Interviewer: The target is a sensor histidine kinase from Burkholderiales.

Its sequence is: MNHTDPTTNTSAGRWATLLIALTETGSPRAGPVFKSLIAYLRASMPQLNQSPATLGNELELVRSYLELMAMRMPDRLSYRLQADAALKSLRFPPMALLTLVENAVHHGIDPSVEGGQIEVGARQDPSDGSVRVWVTDTGVGMAETATPGTGLKNLRQRISAFFGPQAGLELSAPAPRGLRAEIHFVPET

The starting minibinder is: SMSKEEEAEFLKFHFKILFYILLPPGGFEEAEEITEEEFEGEDDTDDLLKTRIEGLEMALEQMKKEGNYPKEDLEELEEVIEMYKEELKNR

Structure prediction before any mutation:
């Protein structure tokens, strides 16, 4: 495609073109997607303000993202959030949970013809006080990918830097199919 | 708090999400390619914010020109644009 219009050849121009195309179609889905998009743009602002990020902030961002993706994948994506309310005020690395959820959608659910479910949860182990935050999908699983994405490698490093060397990110294969990604850490007293 | 590099990666990640939302189903690879083509090596958060704002302003202008969008939707988009502009000004 030959682009002589500076607006079309810029990052802003490409982003604007896609947004305008959605809103110009007159599609019944355009209105609800537009409102959810606005909600997503608002929900992501606290992460930009350099305010301390919390697990609650991440859960709100994840909910907004999953609402949008469920609209894009009608009848193929369902999700459930199960996080202990007491944990929402914990400090948490920005983007950490959203990165896991995006991987679940992009690499788990979207490649699955039938789609699937995503569960996001957080729980504190009463025996040792450790916290586990997880994303489980019922999609195609890790065996369908050649290598973990750069996002997961960077995330493991960020988790260790944020919480210390005792924290980590574990991947496992839930039955009968899918991937579970779990962050574990001990919160500060 | 996020470093400058983390903020830039945060904004590029969200551009990828926005492209996913706007592209037809199954467009994850395309959204990734667009994001890489447009933002690879970009590490200036202010420039990434300006790009997002400019795109929203271009879309708002076109929507107003066409005149067939609910006034409430235009006002919500205006409010979001102002929110991002205030963030950029405070940096």
């Amino acid at each position: 495609m030959n682009h002589t219009d500076p607006t079309t050849n810029t990052s802003a121009g490409r982003w604007a073109t896609l947004l305008i195309a959605l809103t110009e179609t007159g599609s019944p889905r355009a209105g609800p997607v537009f409102k959810s998009l606005i909600a997503y743009l608002r929900a992501s602002m606290p992460q930009l303000n350099q305010s301390p990020a919390t697990l609650g902030n991440e859960l709100e961002l994840v909910r907004s993202y999953l609402e949008l993706m469920a609209m894009r994948m009608p009848d193929r994506l369902s999700y459930r959030l199960q996080a202990d309310a007491a944990l929402k005020s914990l400090r948490f690395p920005p983007m950490a949970l959203l990165t896991l959820v995006e991987n679940a959608v992009h690499h788990g659910i979207d490649p699955s013809v039938e789609g699937g479910q995503i569960e996001v949860g957080a729980r504190q182990d009463p025996s040792d006080g450790s916290v586990r935050v997880w994303v489980t999908d019922t999609g195609v699983g890790m065996a369908e990918t050649a290598t973990p994405g750069t996002g997961l490698k960077n995330l493991r490093q960020r988790i260790s830097a944020f919480f210390g060397p005792q924290a980590g990110l574990e991947l496992s294969a839930p039955a009968p199919r899918g991937l579970r990604a779990e962050i574990h850490f001990v919160p500060e007293t | 708090s996020m470093s400058k590099e983390e903020e830039a990666e945060f904004l590029k990640f969200h551009f990828k999400i926005l492209f996913y939302i706007l592209l037809p189903p199954g467009g994850f690879e395309e959204a990734e390619e667009i994001t890489e083509e447009e933002f690879e090596g970009e590490d200036d958060t202010d420039d990434l914010l300006k790009t997002r704002i400019e795109g929203l302003e271009m879309a708002l202008e076109q929507m107003k020109k066409e005149g067939n969008y609910p006034k409430e939707d235009l006002e919500e988009l205006e409010e979001v644009i102002e929110m991002y502009k205030e963030e950029l000004k405070n940096r």

All structures and binding outcomes here are predictions, with no experimental measurements behind them.

If the binder's M83D mutant were made, would it lose its grip on the target?

Designer: No, its predicted grip stays about the same. M83, in the binder's fourth helix, rests against the target's M45, and the shorter, charged aspartate still reaches it. The greasy methionine seems dispensable, and the starting design remains the best so far.

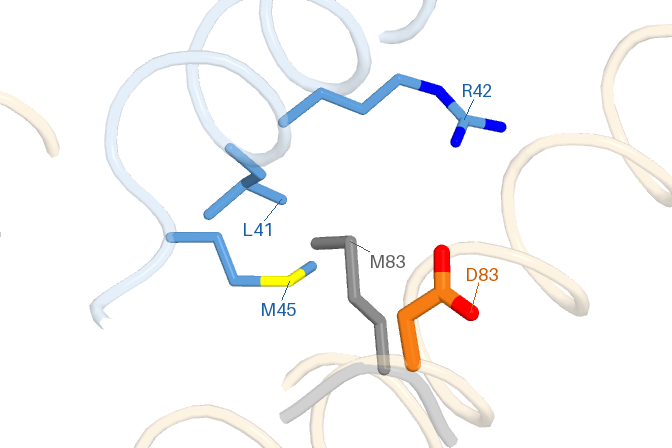
M83D near the target's L41, R42 and M45, with the old side chain in gray, the new one in orange and target residues in blue. Only one of the repeated predictions is pictured each time, with dashes for its possible hydrogen bonds; the text counts only contacts that most of the models share.

Interviewer: Does P25Y improve the fit with the target?

Designer: No, modelled binding is essentially unchanged. P25, in the loop after the binder's first helix, only grazes the target's R72, whereas tyrosine lies against the target's L22 and V33. However, the binder's L23 and P24 lose their backbone hydrogen bonds to R72, so gains and losses may cancel. Proline stays.

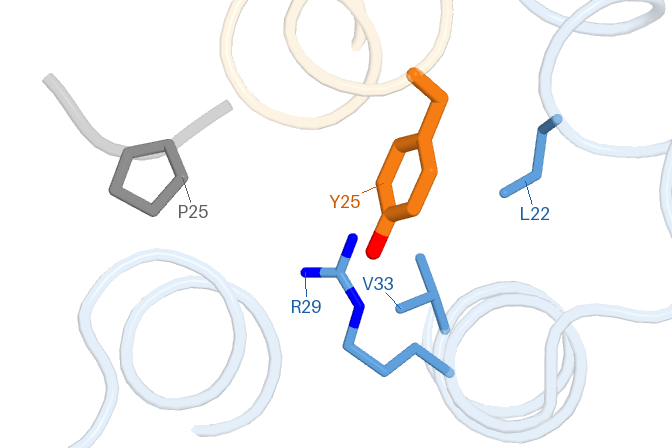
P25Y with the target's L22, R29 and V33, the old binder laid onto the new pose.

Interviewer: What verdict would you give V80A?

Designer: Unfavourable; predicted binding goes down. V80, in the fourth helix, nestles among the target's I38, L41 and R42. Alanine only brushes I38 and R42, probably leaving a gap where the branched valine provides hydrophobic contact. We keep valine.

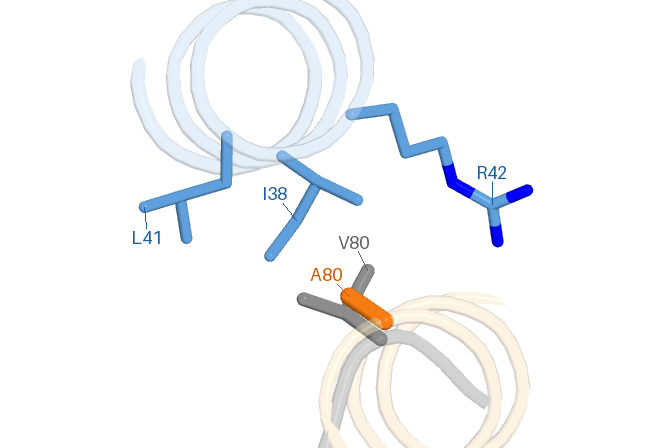
V80A beside the target's I38, L41 and R42.

Interviewer: Does L18W cost us anything?

Designer: Yes, some binding is expected to be lost, so leucine stays. The binder's L18, in the first helix, touches the target's W15 and L41. Tryptophan keeps both and adds the target's Y40, but hydrogen bonds from the binder's R52 and Y69 to the target's W15 and T23 disappear. The bulky ring may unsettle the wider fit.

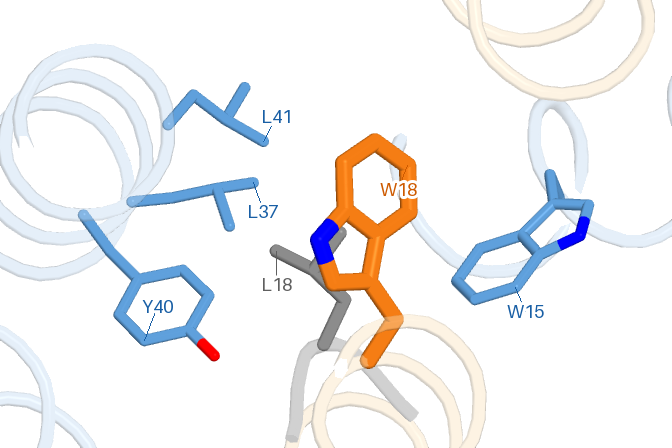
L18W among the target's W15, L37, Y40 and L41.

Interviewer: Tell me whether E66D binds better or worse than the best design so far.

Designer: Neither; computed binding looks about equal. E66, in the third helix, sits near the target's E24, another negative charge. Aspartate has no lasting contact with the target, but any relief of repulsion seems too small to matter, and the change is not kept.

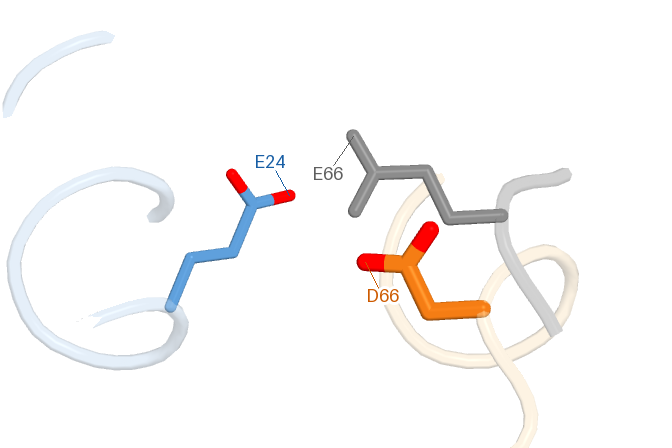
E66D and the target's E24.

Interviewer: Suppose we introduce E79W. What happens to binding?

Designer: It is predicted to decrease. E79, in the fourth helix, forms a salt bridge with the target's R42, while tryptophan hardly reaches that arginine. The likely cost is a charge pair given up with little in return. Glutamate stays.

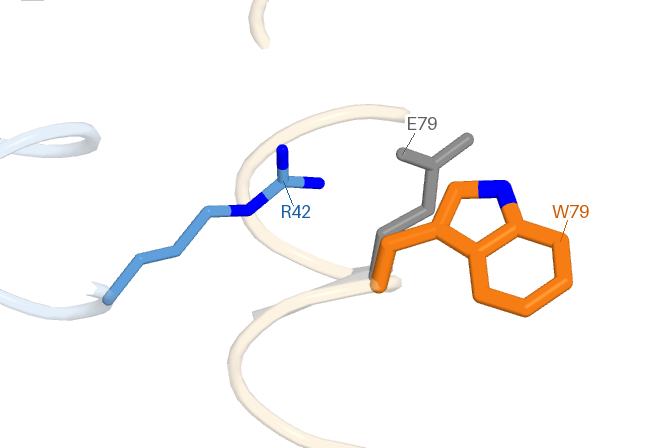
E79W and the target's R42.

Interviewer: Would the M58F mutant lose its grip?

Designer: No, its modelled grip tightens, and it becomes the best design so far. M58, in the third helix, touches the target's T7, A12, G13 and A16. Phenylalanine keeps A16 and trades the others for P6 and I20. The ring may suit that nonpolar surface, although the binder also sheds contacts with the target's S11 and A12, so the cause is uncertain.

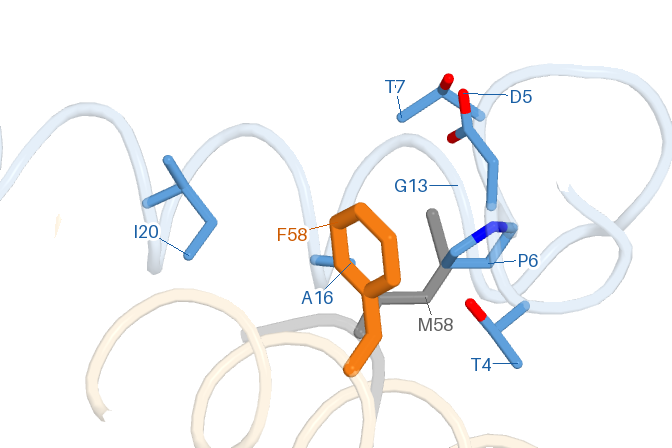
M58F with the target's P6, T7, G13, A16 and I20.

Interviewer: With F58 carried forward, does F10L improve complementarity?

Designer: No, predicted binding is about the same. F10, in the first helix, lies against the target's Q47, L48 and M95, and leucine reaches the same residues. An aromatic ring appears unnecessary here, but with nothing gained, F10 remains.

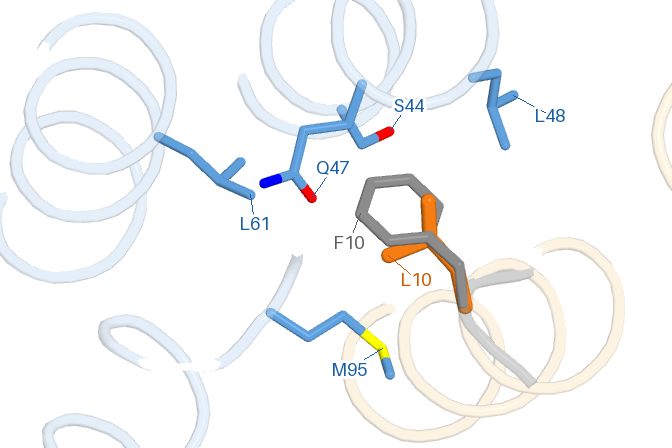
F10L near the target's Q47, L48 and M95.

Interviewer: And your verdict on F10Y?

Designer: Neutral; computed binding is flat. Tyrosine holds on to the target's M95, lets go of Q47 and L48, and forms a hydrogen bond to the backbone of the target's S44. The polar contact may offset the lost packing. Again we keep F10.

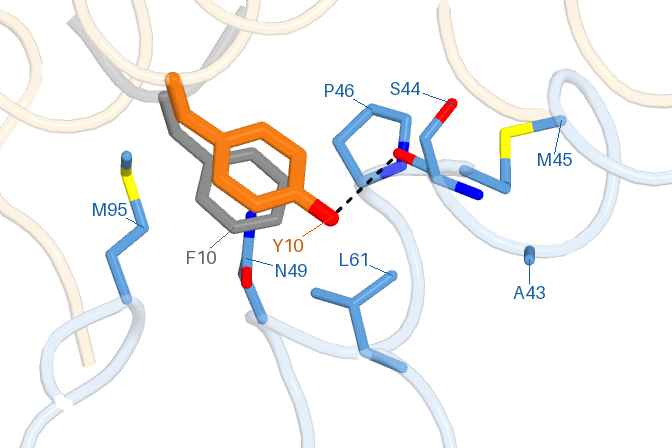
F10Y near the target's S44, M45 and M95.

Interviewer: Is there a price for S1L?

Designer: No, binding holds in the prediction. S1, at the very start of the binder, only skims the target's S51, and leucine finds no stable partner. A salt bridge appears far away, between the binder's E72 and the target's K35, without an overall benefit. Serine stays.

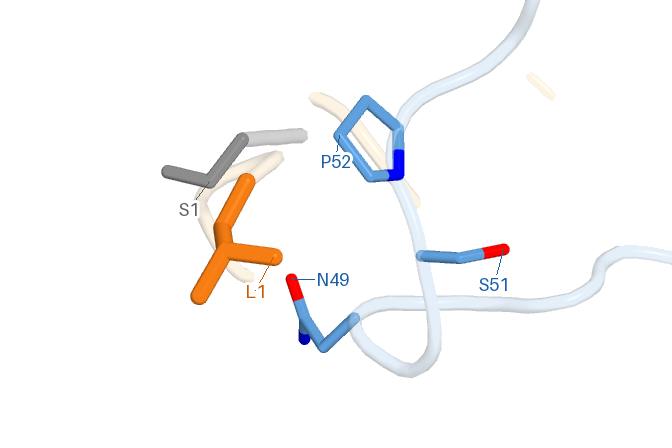
S1L with the target's N49, S51 and P52.

Interviewer: Does E87V leave us better or worse off than the best design so far?

Designer: Neither; expected binding is about equal. E87, in the fourth helix, leans on the target's M45, and valine touches both M45 and L48. A nonpolar side chain suits those neighbours, but the added contact apparently counts for little, so the change is set aside.

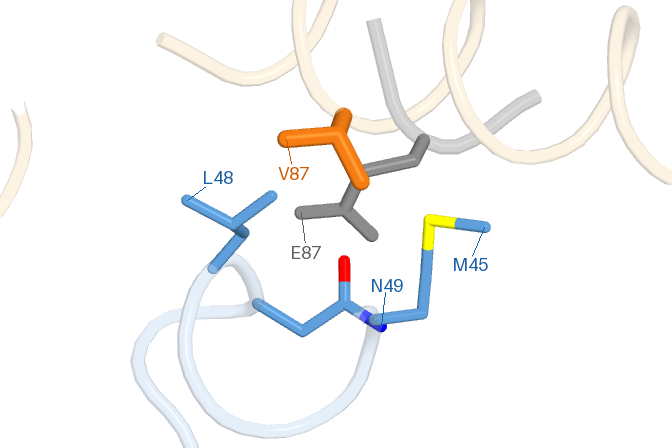
E87V beside the target's M45, L48 and N49.

Interviewer: What happens if we introduce F13E?

Designer: Predicted binding stays put. F13, in the first helix, covers the target's M95, L98 and E102. Glutamate retains only M95, and the binder's K16 loses its salt bridge to E102. The binder's I17 picks up L98, which may compensate in part, though the contacts don't fully explain this tolerance. F13 remains.

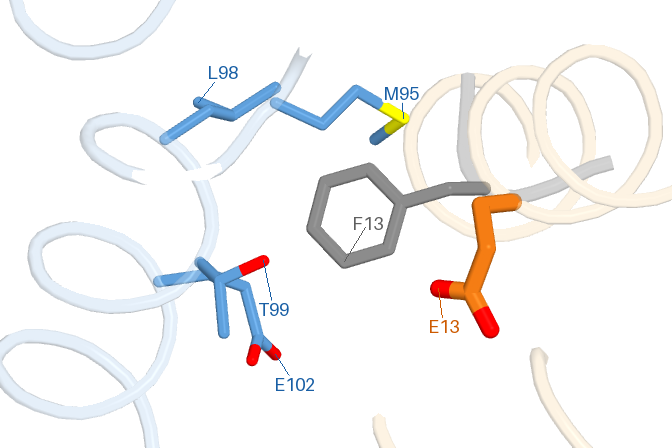
F13E with the target's M95, L98, T99 and E102.

Interviewer: If the H14R mutant were made, would its grip suffer?

Designer: Yes, its grip is predicted to loosen. The binder's H14, in the first helix, hydrogen-bonds to the target's Y40 and fits among Y40, S44, L61 and M95. Arginine bonds to the S44 backbone instead and loses Y40 and L61, while the binder's F10 leaves the target's Q47 and L48. The site probably suits a compact polar ring better than a long charged chain, so histidine stays.

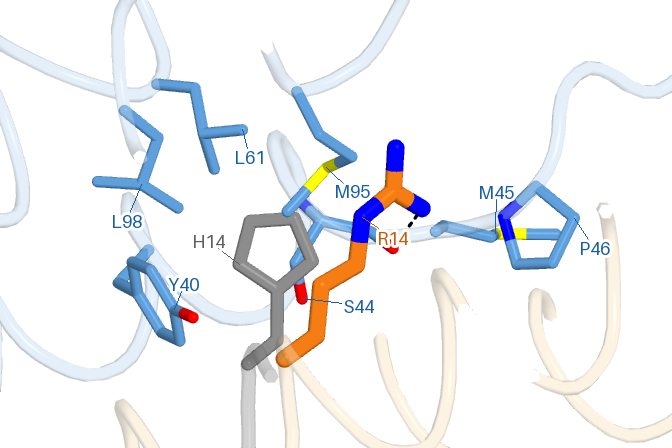
H14R among the target's Y40, S44, L61 and M95.

Interviewer: Does Y84F make for a better match at the interface?

Designer: No, modelled binding hardly moves. Y84, in the fourth helix, sits against the target's L41 and M45 and hydrogen-bonds to its S44 and the L41 backbone. Phenylalanine lacks the hydroxyl for those bonds, but keeps the packing and adds the target's L48. The ring may matter more than the hydroxyl. We retain tyrosine.

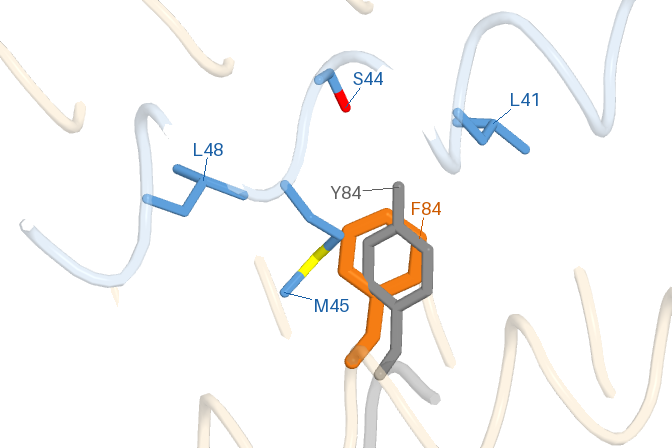
Y84F beside the target's L41, S44, M45 and L48.

Interviewer: How would you judge F13W?

Designer: Neutral; predicted binding is level, and F13 stays. Tryptophan keeps the target's M95 and L98 and exchanges E102 for T99, while the binder's K16 again loses its salt bridge. Since glutamate is tolerated too, this position seems undemanding about both size and charge.

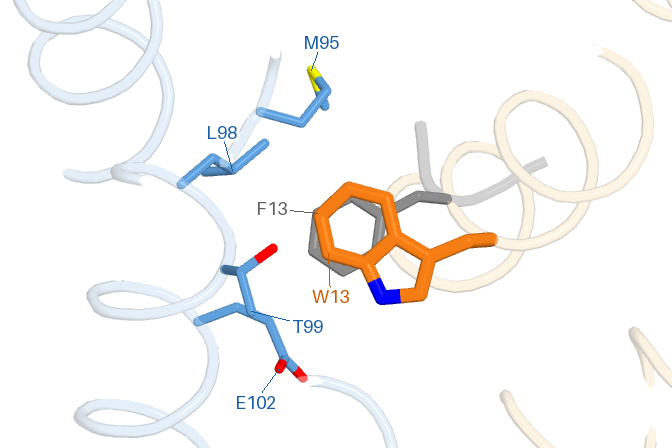
F13W with the target's M95, L98, T99 and E102.

Interviewer: Does L23F cost any binding?

Designer: Yes, computed binding falls, so leucine stays. The binder's L23, just past the first helix, touches the target's L18 and makes a backbone hydrogen bond to its R72. Phenylalanine keeps the L18 contact but loses that bond, and the one between the binder's R52 and the target's W15 goes too. The larger side chain may shift the loop's backbone.

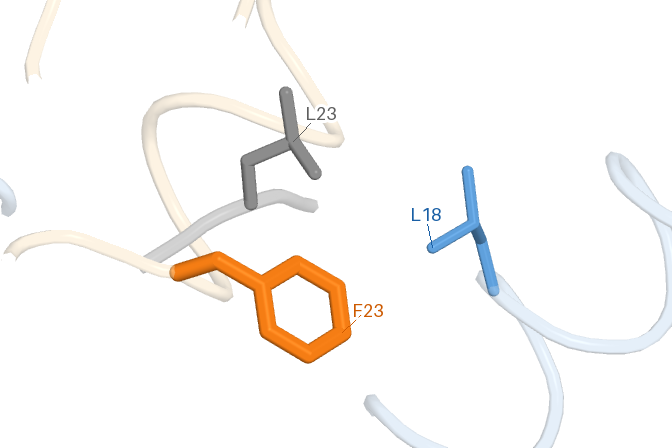
L23F and the target's L18.

Interviewer: Is A59L better or worse than the best design so far?

Designer: Better, by prediction, and it is carried forward alongside F58. A59, in the third helix, touches the target's L19, and so does leucine. The larger side chain plausibly fills that hydrophobic space more fully, though no new partner confirms this. The gain comes even as the binder's Y69 loses its hydrogen bond to the backbone of the target's T23.

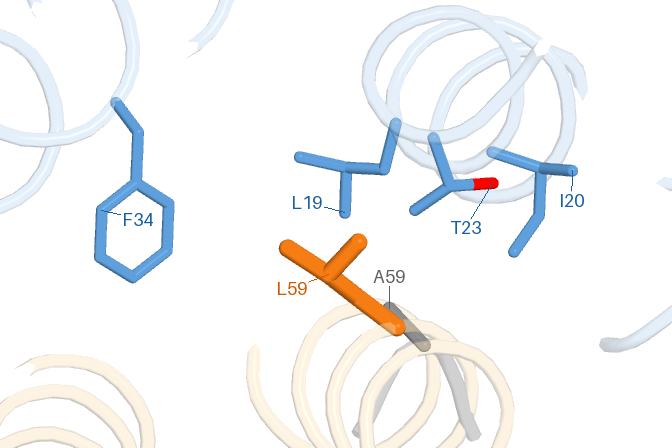
A59L near the target's L19, I20, T23 and F34.

Interviewer: Say we now introduce F58E. What happens to binding?

Designer: It is expected to stay about where it is, so F58 remains. In this design the ring rests on the target's I20, whereas glutamate touches its T10. The binder's Q62 and E66 also gain contacts with the target's T23, which may compensate. With L59 present, at least, position 58 does not seem to need a ring.

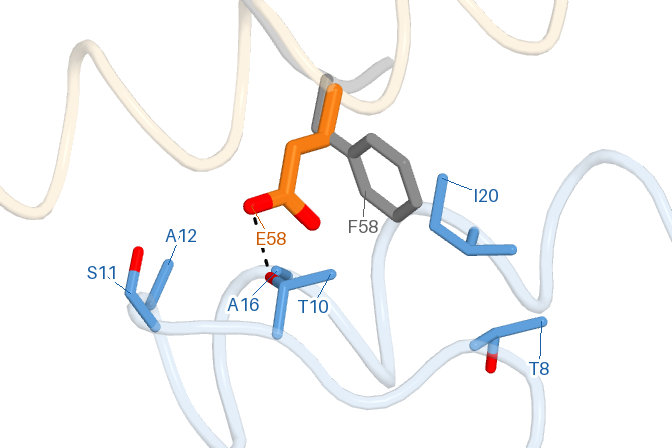
F58E with the target's T10, A16 and I20.

Interviewer: Which design comes out best overall?

Designer: The one carrying M58F and A59L, which is predicted to bind better than the start and has a confidently modelled interface.

Its sequence is: SMSKEEEAEFLKFHFKILFYILLPPGGFEEAEEITEEEFEGEDDTDDLLKTRIEGLEFLLEQMKKEGNYPKEDLEELEEVIEMYKEELKNR

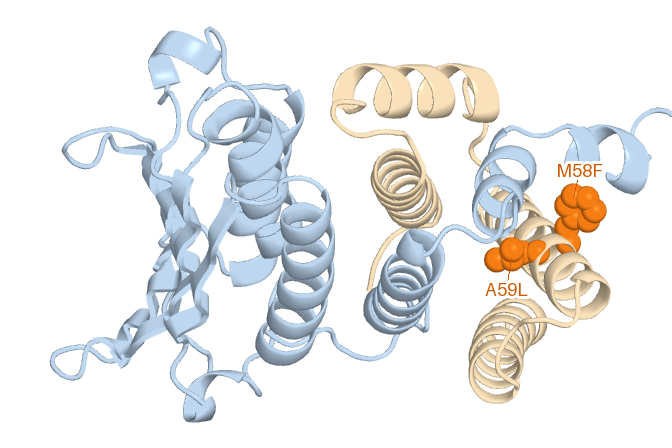
The whole final complex, with the target in pale blue, the binder in pale orange and the side chains changed by M58F and A59L as orange spheres.

Interviewer: So what does this target want from a binder?

Designer: The predictions favour a broad hydrophobic face with well-sized side chains and some specific polar partners. On the binder's third helix, they prefer leucine over alanine at 59, against the target's L19. Phenylalanine at 58, by the target's I20, improves on methionine, although glutamate does about as well once L59 is there.

In and just after the first helix, they favour histidine at 14 for the target's Y40, leucine at 18 for its W15 and L41, and leucine at 23 with the backbone bonded to its R72. On the fourth helix, they favour a negative charge at 79 for the target's R42, and valine at 80 against its I38 and L41.

They argue against larger rings at binder positions 18 and 23, arginine at 14, tryptophan at 79 and trimming 80 to alanine. Several mutants with weaker predicted binding also lose the backbone hydrogen bond between the binder's R52 and the target's W15, so it may be worth preserving. Binder positions 1, 10, 13, 25, 66, 83, 84 and 87 accept the changes tried without predicted benefit, which suggests that an extra contact alone is not enough to improve a design.